The target was a CdiI immunity protein domain-containing protein from Paracoccaceae.

Target sequence: MNRAEYEKQMISAAILVFMGYLSHESRLCPALLEDHVDAETGEVFPHGWMARVTDAFCAGRLNQTERDTLLHEAEKHLKPEDDSLSNLIAVSFVENLPPPQEQGYKLIAGYPALLRQYAIVFGTR

Starting minibinder sequence: MDVEELLAKLNTPYMYARLRYRPARGKYVAKIYIGEKGSEKYYKIRVSSSDLDELREKVLERLSEVLEEMSEEFREYVEELVQ

Backbone model:
Amino acid sequence: MNRAEYEKQMISAAILVFMGYLSHESRLCPALLEDHVDAETGEVFPHGWMARVTDAFCAGRLNQTERDTLLHEAEKHLKPEDDSLSNLIAVSFVENLPPPQEQGYKLIAGYPALLRQYAIVFGTR
Amino acid sequence: MDVEELLAKLNTPYMYARLRYRPARGKYVAKIYIGEKGSEKYYKIRVSSSDLDELREKVLERLSEVLEEMSEEFREYVEELVQ
């Protein structure tokens, strides 16, 4: 079967491993994942989940261990290449951070790849 | 239907919609992520306005544009939610 513009894009294993690690090992609230799981099929919506996790992070609803694990894993997997996991982090985590007027860069202080992406998204240096 | 009710109807396992107020600029911001079943494919809507009626119109306009890129089954599903 030839690939077409309308071909369904399978969720990459890297995204699934990342989601599973953060949801189970970091103990991010399971309800955040459950809101984006189809109860009939078990299929997940990674971008909705990542955005919801980011909202919890920005609202101060994650404890220190959860924040550190999230930031470490996001920094580790954010790359300049156009891969699915890196794109998930760039689009659904970094882009959902508070803007520079609200000092969103402070939430990711000490994470150079995240800060680089933040500068790209918001046009800061 | 007001924009808050509209966005609430868009919260499903395949969509994440929320409204945020930015008091420093006096603006409401609507953010909507829309995914396709079993896929990494996604669409993103981000609009802002100081007026909630204008924000609703911007949401509907962007949603209409995005729906043209979806499968017919999903498009019909979303149209039923917001009619």
């Amino acid at each position: 079967m030839n690939r077409a513009e309308y071909e369904k894009q399978m969720i990459s294993a890297a995204i699934l491993v990342f989601m599973g690690y953060l949801s189970h090992e970091s103990r991010l609230c399971p309800a955040l994942l459950e809101d984006h799981v189809d109860a009939e099929t078990g299929e997940v919506f990674p971008h909705g989940w990542m955005a919801r996790v980011t909202d919890a992070f920005c609202a101060g609803r994650l404890n220190q261990t959860e924040r550190d694990t999230l930031l470490h894993e996001a920094e580790k997997h954010l790359k300049p290449e156009d891969d699915s996991l890196s794109n998930l982090i760039a689009v659904s985590f970094v882009e959902n951070l508070p803007p520079p007027q609200e000092q969103g860069y402070k939430l990711i202080a000490g994470y150079p790849a995240l800060l680089r992406q933040y500068a790209i998204v918001f046009g800061t240096r | 239907m007001d924009v808050e009710e509209l966005l609430a109807k868009l919260n499903t396992p395949y969509m994440y919609a929320r409204l945020r107020y930015r008091p420093a600029r006096g603006k409401y911001v609507a953010k909507i992520y829309i995914g396709e079943k079993g896929s990494e494919k996604y669409y993103k809507i981000r609009v802002s306005s100081s007026d909630l009626d204008e924000l609703r119109e911007k949401v509907l306009e962007r949603l209409s544009e995005v729906l043209e890129e979806m499968s017919e089954e999903f498009r019909e599903y979303v149209e039923e939610l917001v009619q």

All structures and binding outcomes described here were computational predictions, and none was measured.

## Mutant 1

The binder received S39Y, E40Q and K41Y. S39 and E40 had hydrogen-bonded to the backbone of target Q9, which K41 grazed, and E40 had also contacted target M10, I11, S12, I15 and S84.

With these changes, predicted binding weakened. Y39 packed against target K8, Q40 against Q9 and I11, and Y41 against R3 and Y6, with a hydrogen bond to R3. These contacts may not have offset the lost backbone bonds.

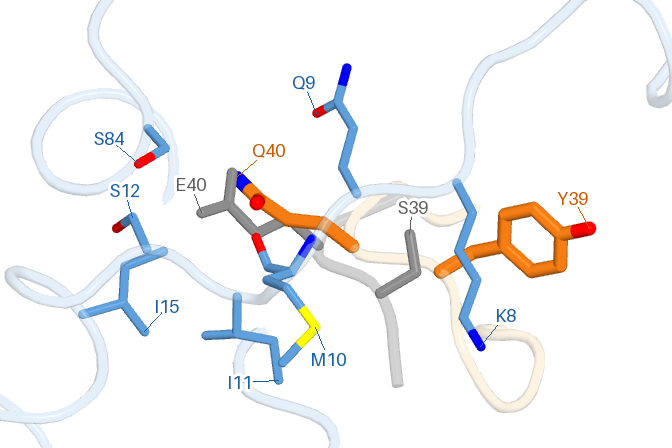
E40Q and S39Y near target K8–S12, with old side chains gray, new ones orange and target residues blue. Here and below, any dashes link polar atoms that lie close in one sampled model; the discussion ignores those that don't recur across predictions.

## Mutant 2

Y16D, Y33F, G38D and Y42R were combined. Binder Y16 had contacted target H36, A51, R52 and D55, while Y33 had hydrogen-bonded to V91 and N96. G38 had brushed the target, and Y42 had rested against its H47 and V91.

Our calculations indicated that this set strongly disfavored complex formation. No reliable arrangement emerged. Losing three tyrosines and placing a carboxylate near target D55 were plausible causes.

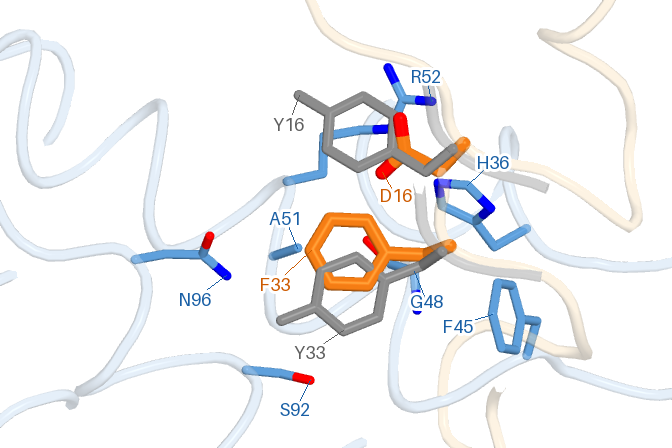
Y33F and Y16D overlaid on the earlier pose, near target A51, R52 and N96.

## Mutant 3

Y16D was paired with G38R, E40F and K41T. Binder Y16 had hydrogen-bonded to target D55, and the other three residues had lain by target Q9.

This mutant behaved as a severely compromised binder in the calculations and could not be placed reliably. Both mutants carrying Y16D had also lost G38, so neither change could be singled out.

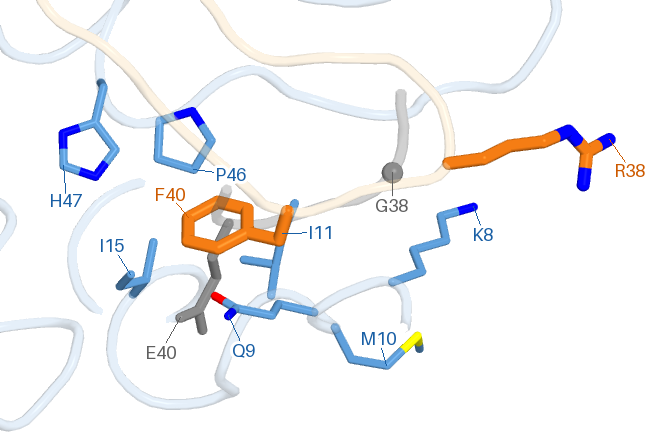
E40F and G38R overlaid on the earlier pose, near target K8–I11.

## Mutant 4

The changes were M15G, R22Y, S39T and E40G. Binder M15 had grazed target H36 and F45, R22 had formed a salt bridge with E102, and S39 and E40 had bonded to the Q9 backbone.

The set was expected to improve binding, and it became the best design so far. Y22 packed against target P98, P99 and E102, and binder A24 gained a backbone hydrogen bond to E102. G40 kept only the backbone bond with Q9, while G15 and T39 made slight contact. An aromatic ring suits proline surfaces and may have helped, although no change was isolated.

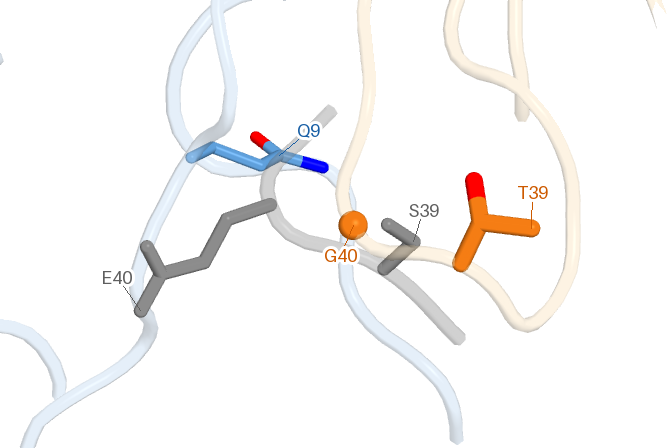
E40G and S39T near target Q9, with the old binder overlaid on the new pose.

## Mutant 5

Y43E replaced a tyrosine in the binder's third strand that had packed against target Y6.

With this change, the complex was predicted to form far less readily, and its geometry was uncertain. Glutamate probably replaced the ring poorly and may have been repelled by target E5 and E7.

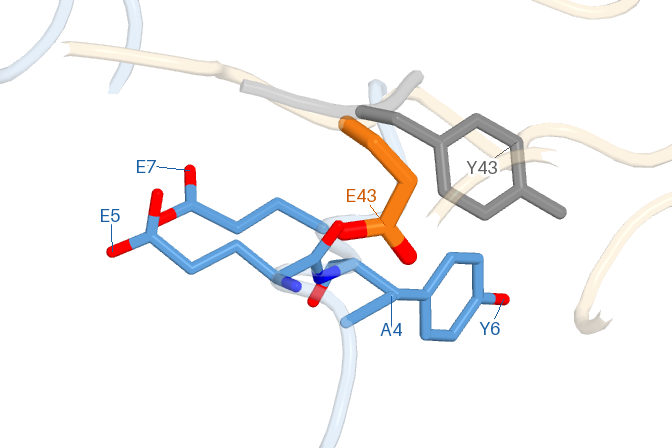
Y43E overlaid on the earlier pose, near target A4–E7.

## Mutant 6

Y14V altered a binder loop residue that had packed against and hydrogen-bonded to target D38 and E43.

The modelled complex was likely far looser than with the best design so far. No dependable binding mode was found, perhaps because the short, branched valine could not cover the surface that a ring reached.

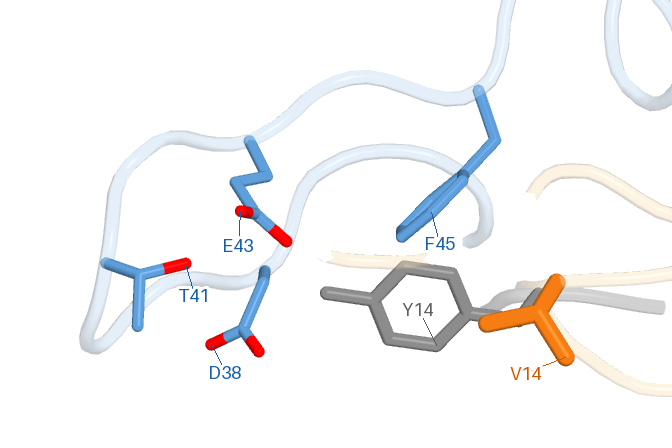
Y14V near target D38, T41, E43 and F45.

## Mutant 7

The binder received Y33R, K37H, G40S and E69W. Y33 had contacted target F45, H47, A51, V91, S92 and N96, and K37 had formed a salt bridge with D38. G40 had bonded to target Q9, and E69 had touched A4.

With these changes, predicted binding weakened sharply. The binder adopted a different pose, in which R33 paired with target E95, H37 met Y6, S40 grazed D82 and W69 made no lasting contact. Losing the central tyrosine may have unseated it.

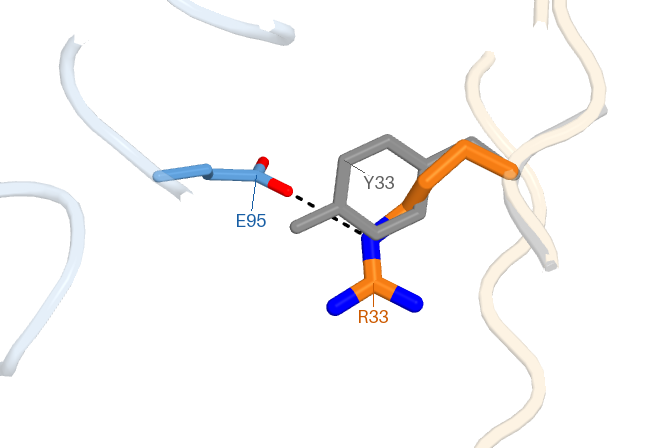
Y33R near target E95, with the old binder overlaid on the new pose.

## Mutant 8

K44N replaced the binder lysine that had formed a salt bridge with target E95.

Our calculations indicated that K44N disfavored complex formation. The pose shifted, N44 made a backbone hydrogen bond with target E5, and binder Y14 left D38 for F45. The charge pair had probably helped hold the strand in position.

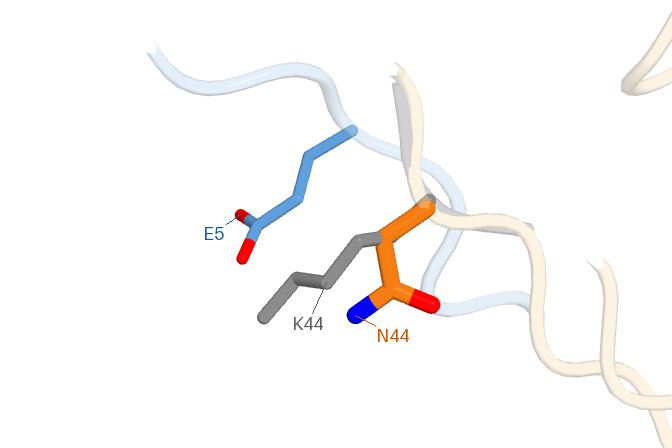
K44N near target E5, with the old binder overlaid on the new pose.

## Mutant 9

R20K, P23G, G40K and R46K were combined. Binder R20 had paired with target D55 and P23 had touched E102, while G40 and R46 had bonded to the backbones of Q9 and E95, respectively.

This mutant behaved as a much poorer binder in the calculations, with no credible placement. Crowding at position 40, a looser loop or lysine's different hydrogen-bonding geometry could each have contributed.

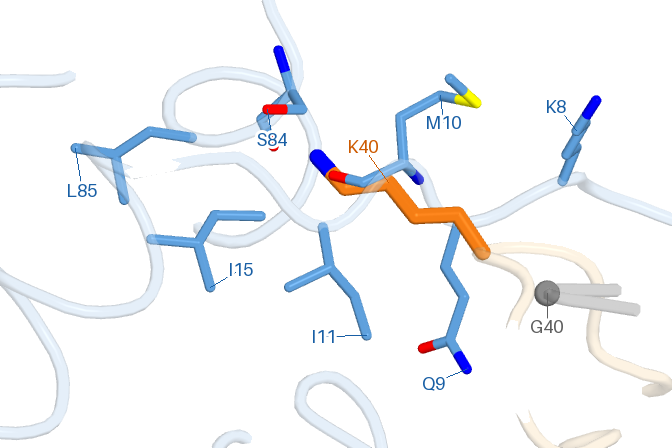
G40K overlaid on the earlier pose, near target K8–I11.

## Mutant 10

G38R replaced a binder loop glycine whose backbone had hydrogen-bonded to target E43.

G38R was expected to weaken binding greatly. Despite its charge complementing E43, no reliable complex emerged. The loop may have needed glycine's small size or backbone freedom.

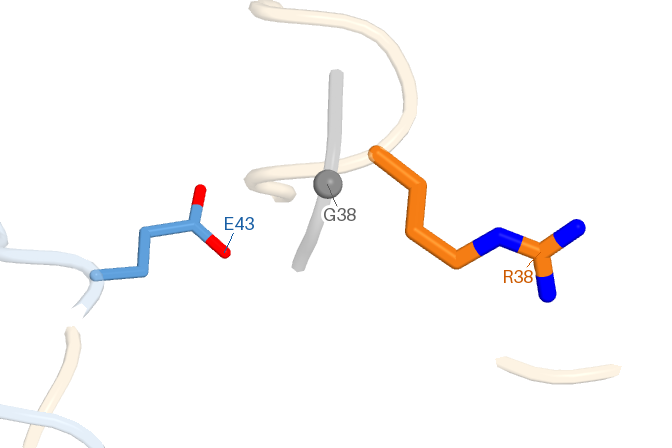
G38R overlaid on the earlier pose, near target E43.

## Mutant 11

The changes were Y14F, A24V and G35D. Binder Y14 had hydrogen-bonded to target D38 and E43, A24 had contacted Q101 and E102, and G35 had grazed F45.

With this set, the complex was predicted to form more readily, giving a new best design so far. F14 packed against target F45, and V24 added packing on E102. D35 lay against F45 and H47 and hydrogen-bonded to the backbone of H47 and G48, whose amide groups would suit a carboxylate. The gain could not be apportioned, but position 14 apparently needed its ring more than its hydroxyl.

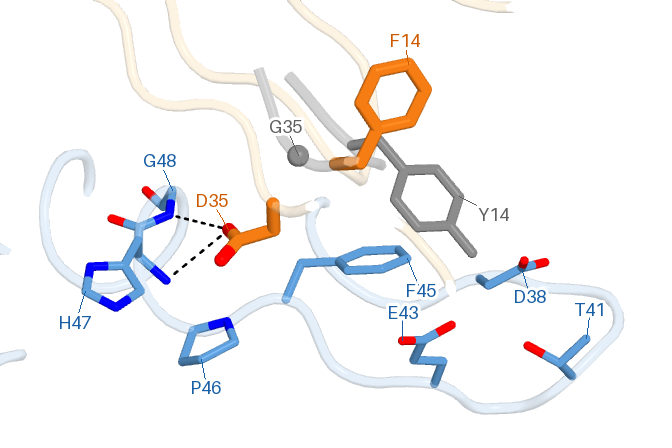
Y14F and G35D near target E43 and F45–G48.

## Mutant 12

The binder received K31G, D35I and E36A. K31 had hydrogen-bonded to target N96 and D35 to the H47 and G48 backbone, while E36 had skimmed E43.

The modelled complex was likely much looser than with the best design so far, and its arrangement was unresolved. Neither glycine nor isoleucine could supply the lost side-chain hydrogen bonds, which may explain the decline.

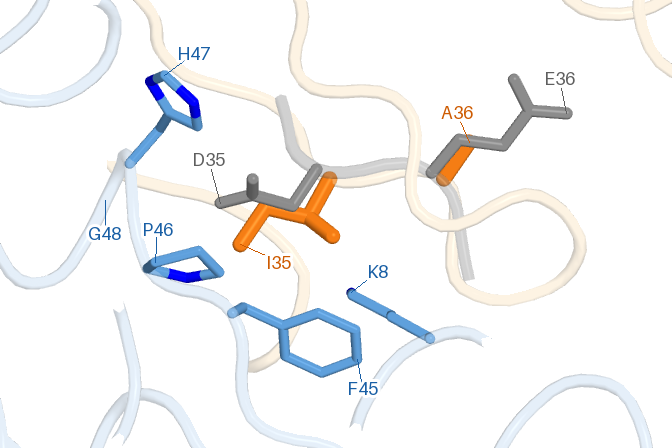
D35I and E36A overlaid on the earlier pose, near target F45–G48.

## Mutant 13

V24A, Y33W, E36R and Y42F were combined. Binder V24 had contacted target Q101 and E102, and E36 had brushed E43. Y33 and Y42 had both packed against target H47 and V91, hydrogen-bonding to the V91 backbone and N87, respectively.

With these changes, predicted binding fell steeply, and no trustworthy pose remained. Losing both hydroxyls or accommodating the larger tryptophan may have been responsible.

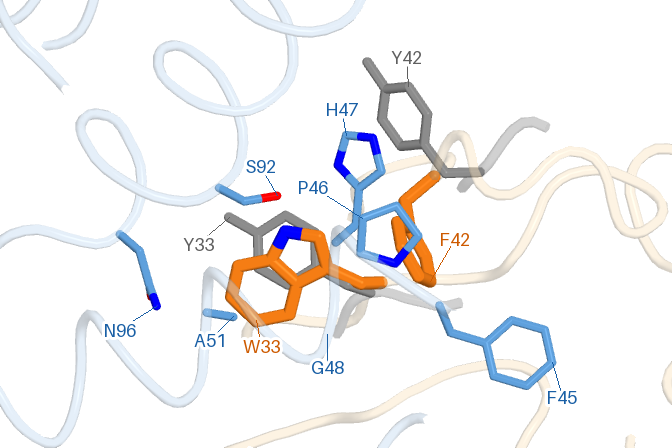
Y33W and Y42F overlaid on the earlier pose, near target H47, A51 and S92.

## Mutant 14

P13V replaced a binder loop proline that had packed against target F45 and made a backbone hydrogen bond to H36.

Our calculations indicated that P13V strongly disfavored complex formation. V13 made no persistent contact, binder F14 left target F45, and binder D35 lost its bond to H47. Proline's rigidity had probably positioned the loop.

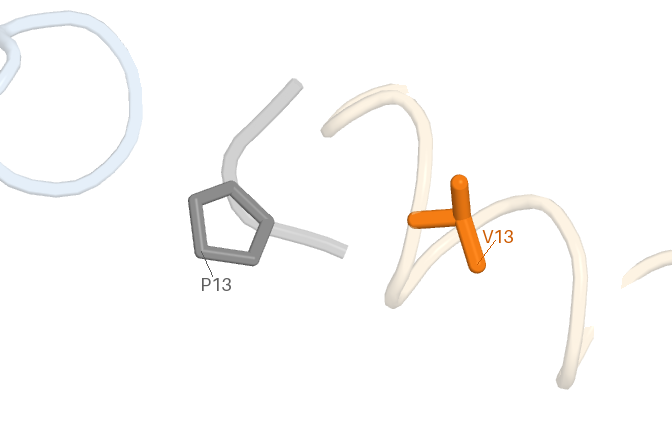
P13V, with the old binder overlaid on the new pose and no target residue close enough to draw.

## Mutant 15

G38A added a methyl group where the binder backbone had hydrogen-bonded to target E43.

This mutant behaved as a badly compromised binder in the calculations and had no well-defined placement. Since both alanine and arginine were costly, the position seemed to require glycine itself.

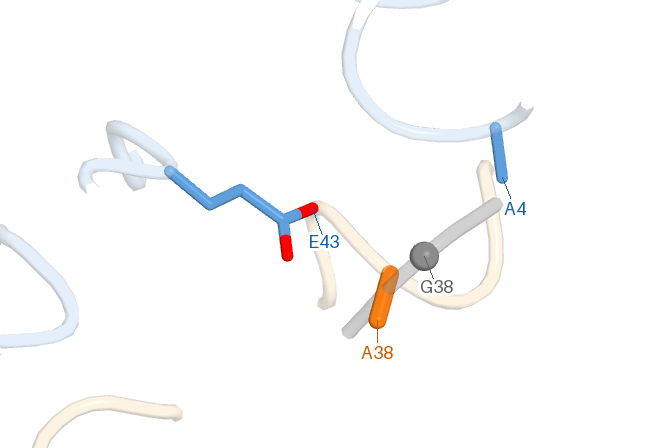
G38A overlaid on the earlier pose, near target A4 and E43.

## Mutant 16

The changes were F14L, Y16N, R20N and D35Y. Binder F14 and D35 had packed against target F45, with D35 also bonding to H47 and G48. Y16 and R20 had both engaged target D55.

The set was expected to weaken binding severely, and no convincing complex was obtained. Two rings and two charged groups were lost together, so their effects could not be separated.

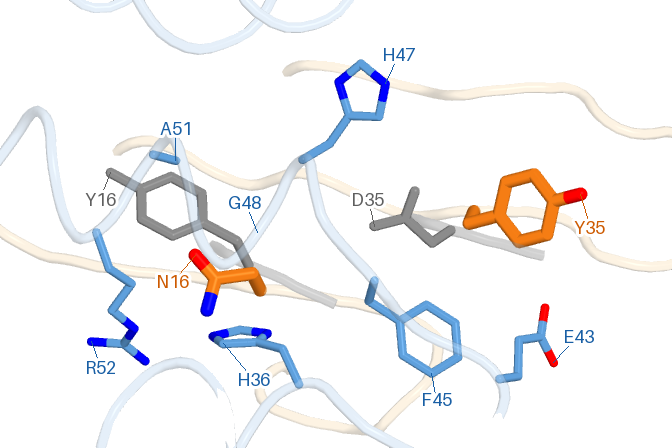
Y16N and D35Y near target F45, H47, G48, A51 and R52.

## Mutant 17

Y22F removed the hydroxyl from a binder ring that had packed against target P98, P99 and E102.

With Y22F, the complex was predicted to form much less readily. F22 kept P99 and E102 but lost P98. This small difference did not account for so large an effect.

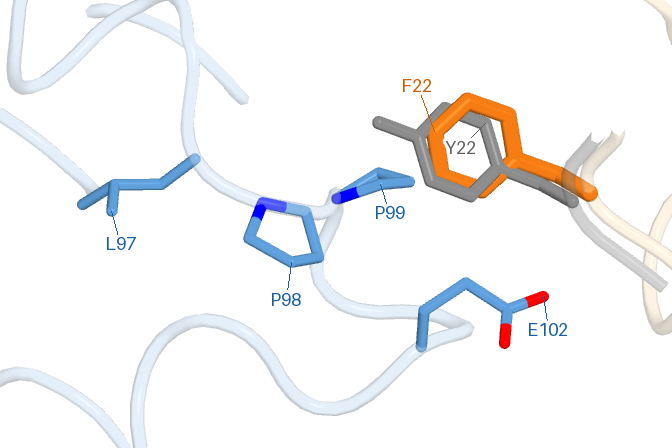
Y22F near target L97, P98, P99 and E102.

## Mutant 18

R25L replaced a binder loop arginine that had packed against target Q101.

The modelled complex was likely far tighter than with the best design so far, and R25L was kept. L25 retained the Q101 contact and added a backbone hydrogen bond to target E102. Leucine may have let the loop settle closer, although the contacts only partly explained the large gain. Elsewhere, binder Y33 lost contact with target H47, and binder R18 approached the like-charged target R61.

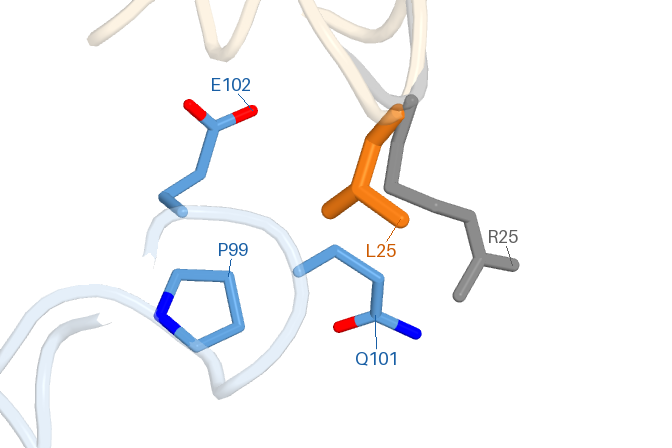
R25L near target P99, Q101 and E102.

## Final design and target preferences

Mutant 18 was the best design overall, with a confidently modelled interface and far better predicted binding than the start. It carried Y14F, M15G, R22Y, A24V, R25L, G35D, S39T and E40G.

Final sequence: MDVEELLAKLNTPFGYARLRYYPVLGKYVAKIYIDEKGTGKYYKIRVSSSDLDELREKVLERLSEVLEEMSEEFREYVEELVQ

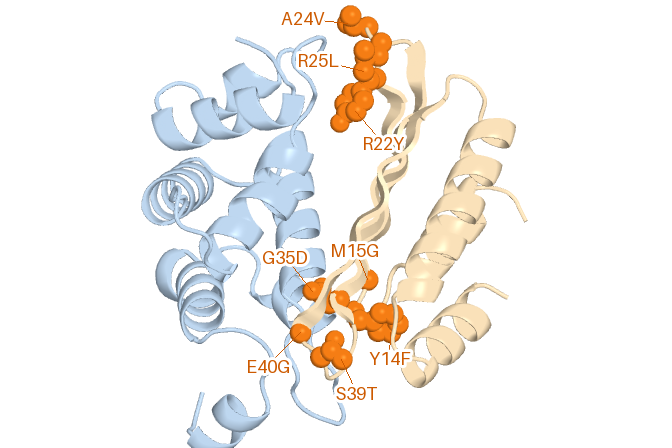
The final complex, with the target pale blue, the binder pale orange and side chains differing from the start as orange spheres.

The predictions favored binder tyrosines at 16, 33 and 42, combining packing with hydrogen bonds to target D55, V91 and N87, respectively. Around target F45–G48, they favored proline at 13, an aromatic ring at 14 and aspartate at 35. Against target P98–E102, they favored tyrosine at 22 and aliphatic residues at 24 and 25, whose backbones bonded to E102. Binder R18, K37 and K44 complemented target D55, D38 and E95, respectively, while binder K31 bonded to N96.

Single changes argued against replacing binder G38 or P13, and against valine at 14, phenylalanine at 22, glutamate at 43 and asparagine at 44. The preferences at 16, 18, 24, 31, 33, 35, 37 and 42 were less certain, resting on combined changes or modelled contacts alone.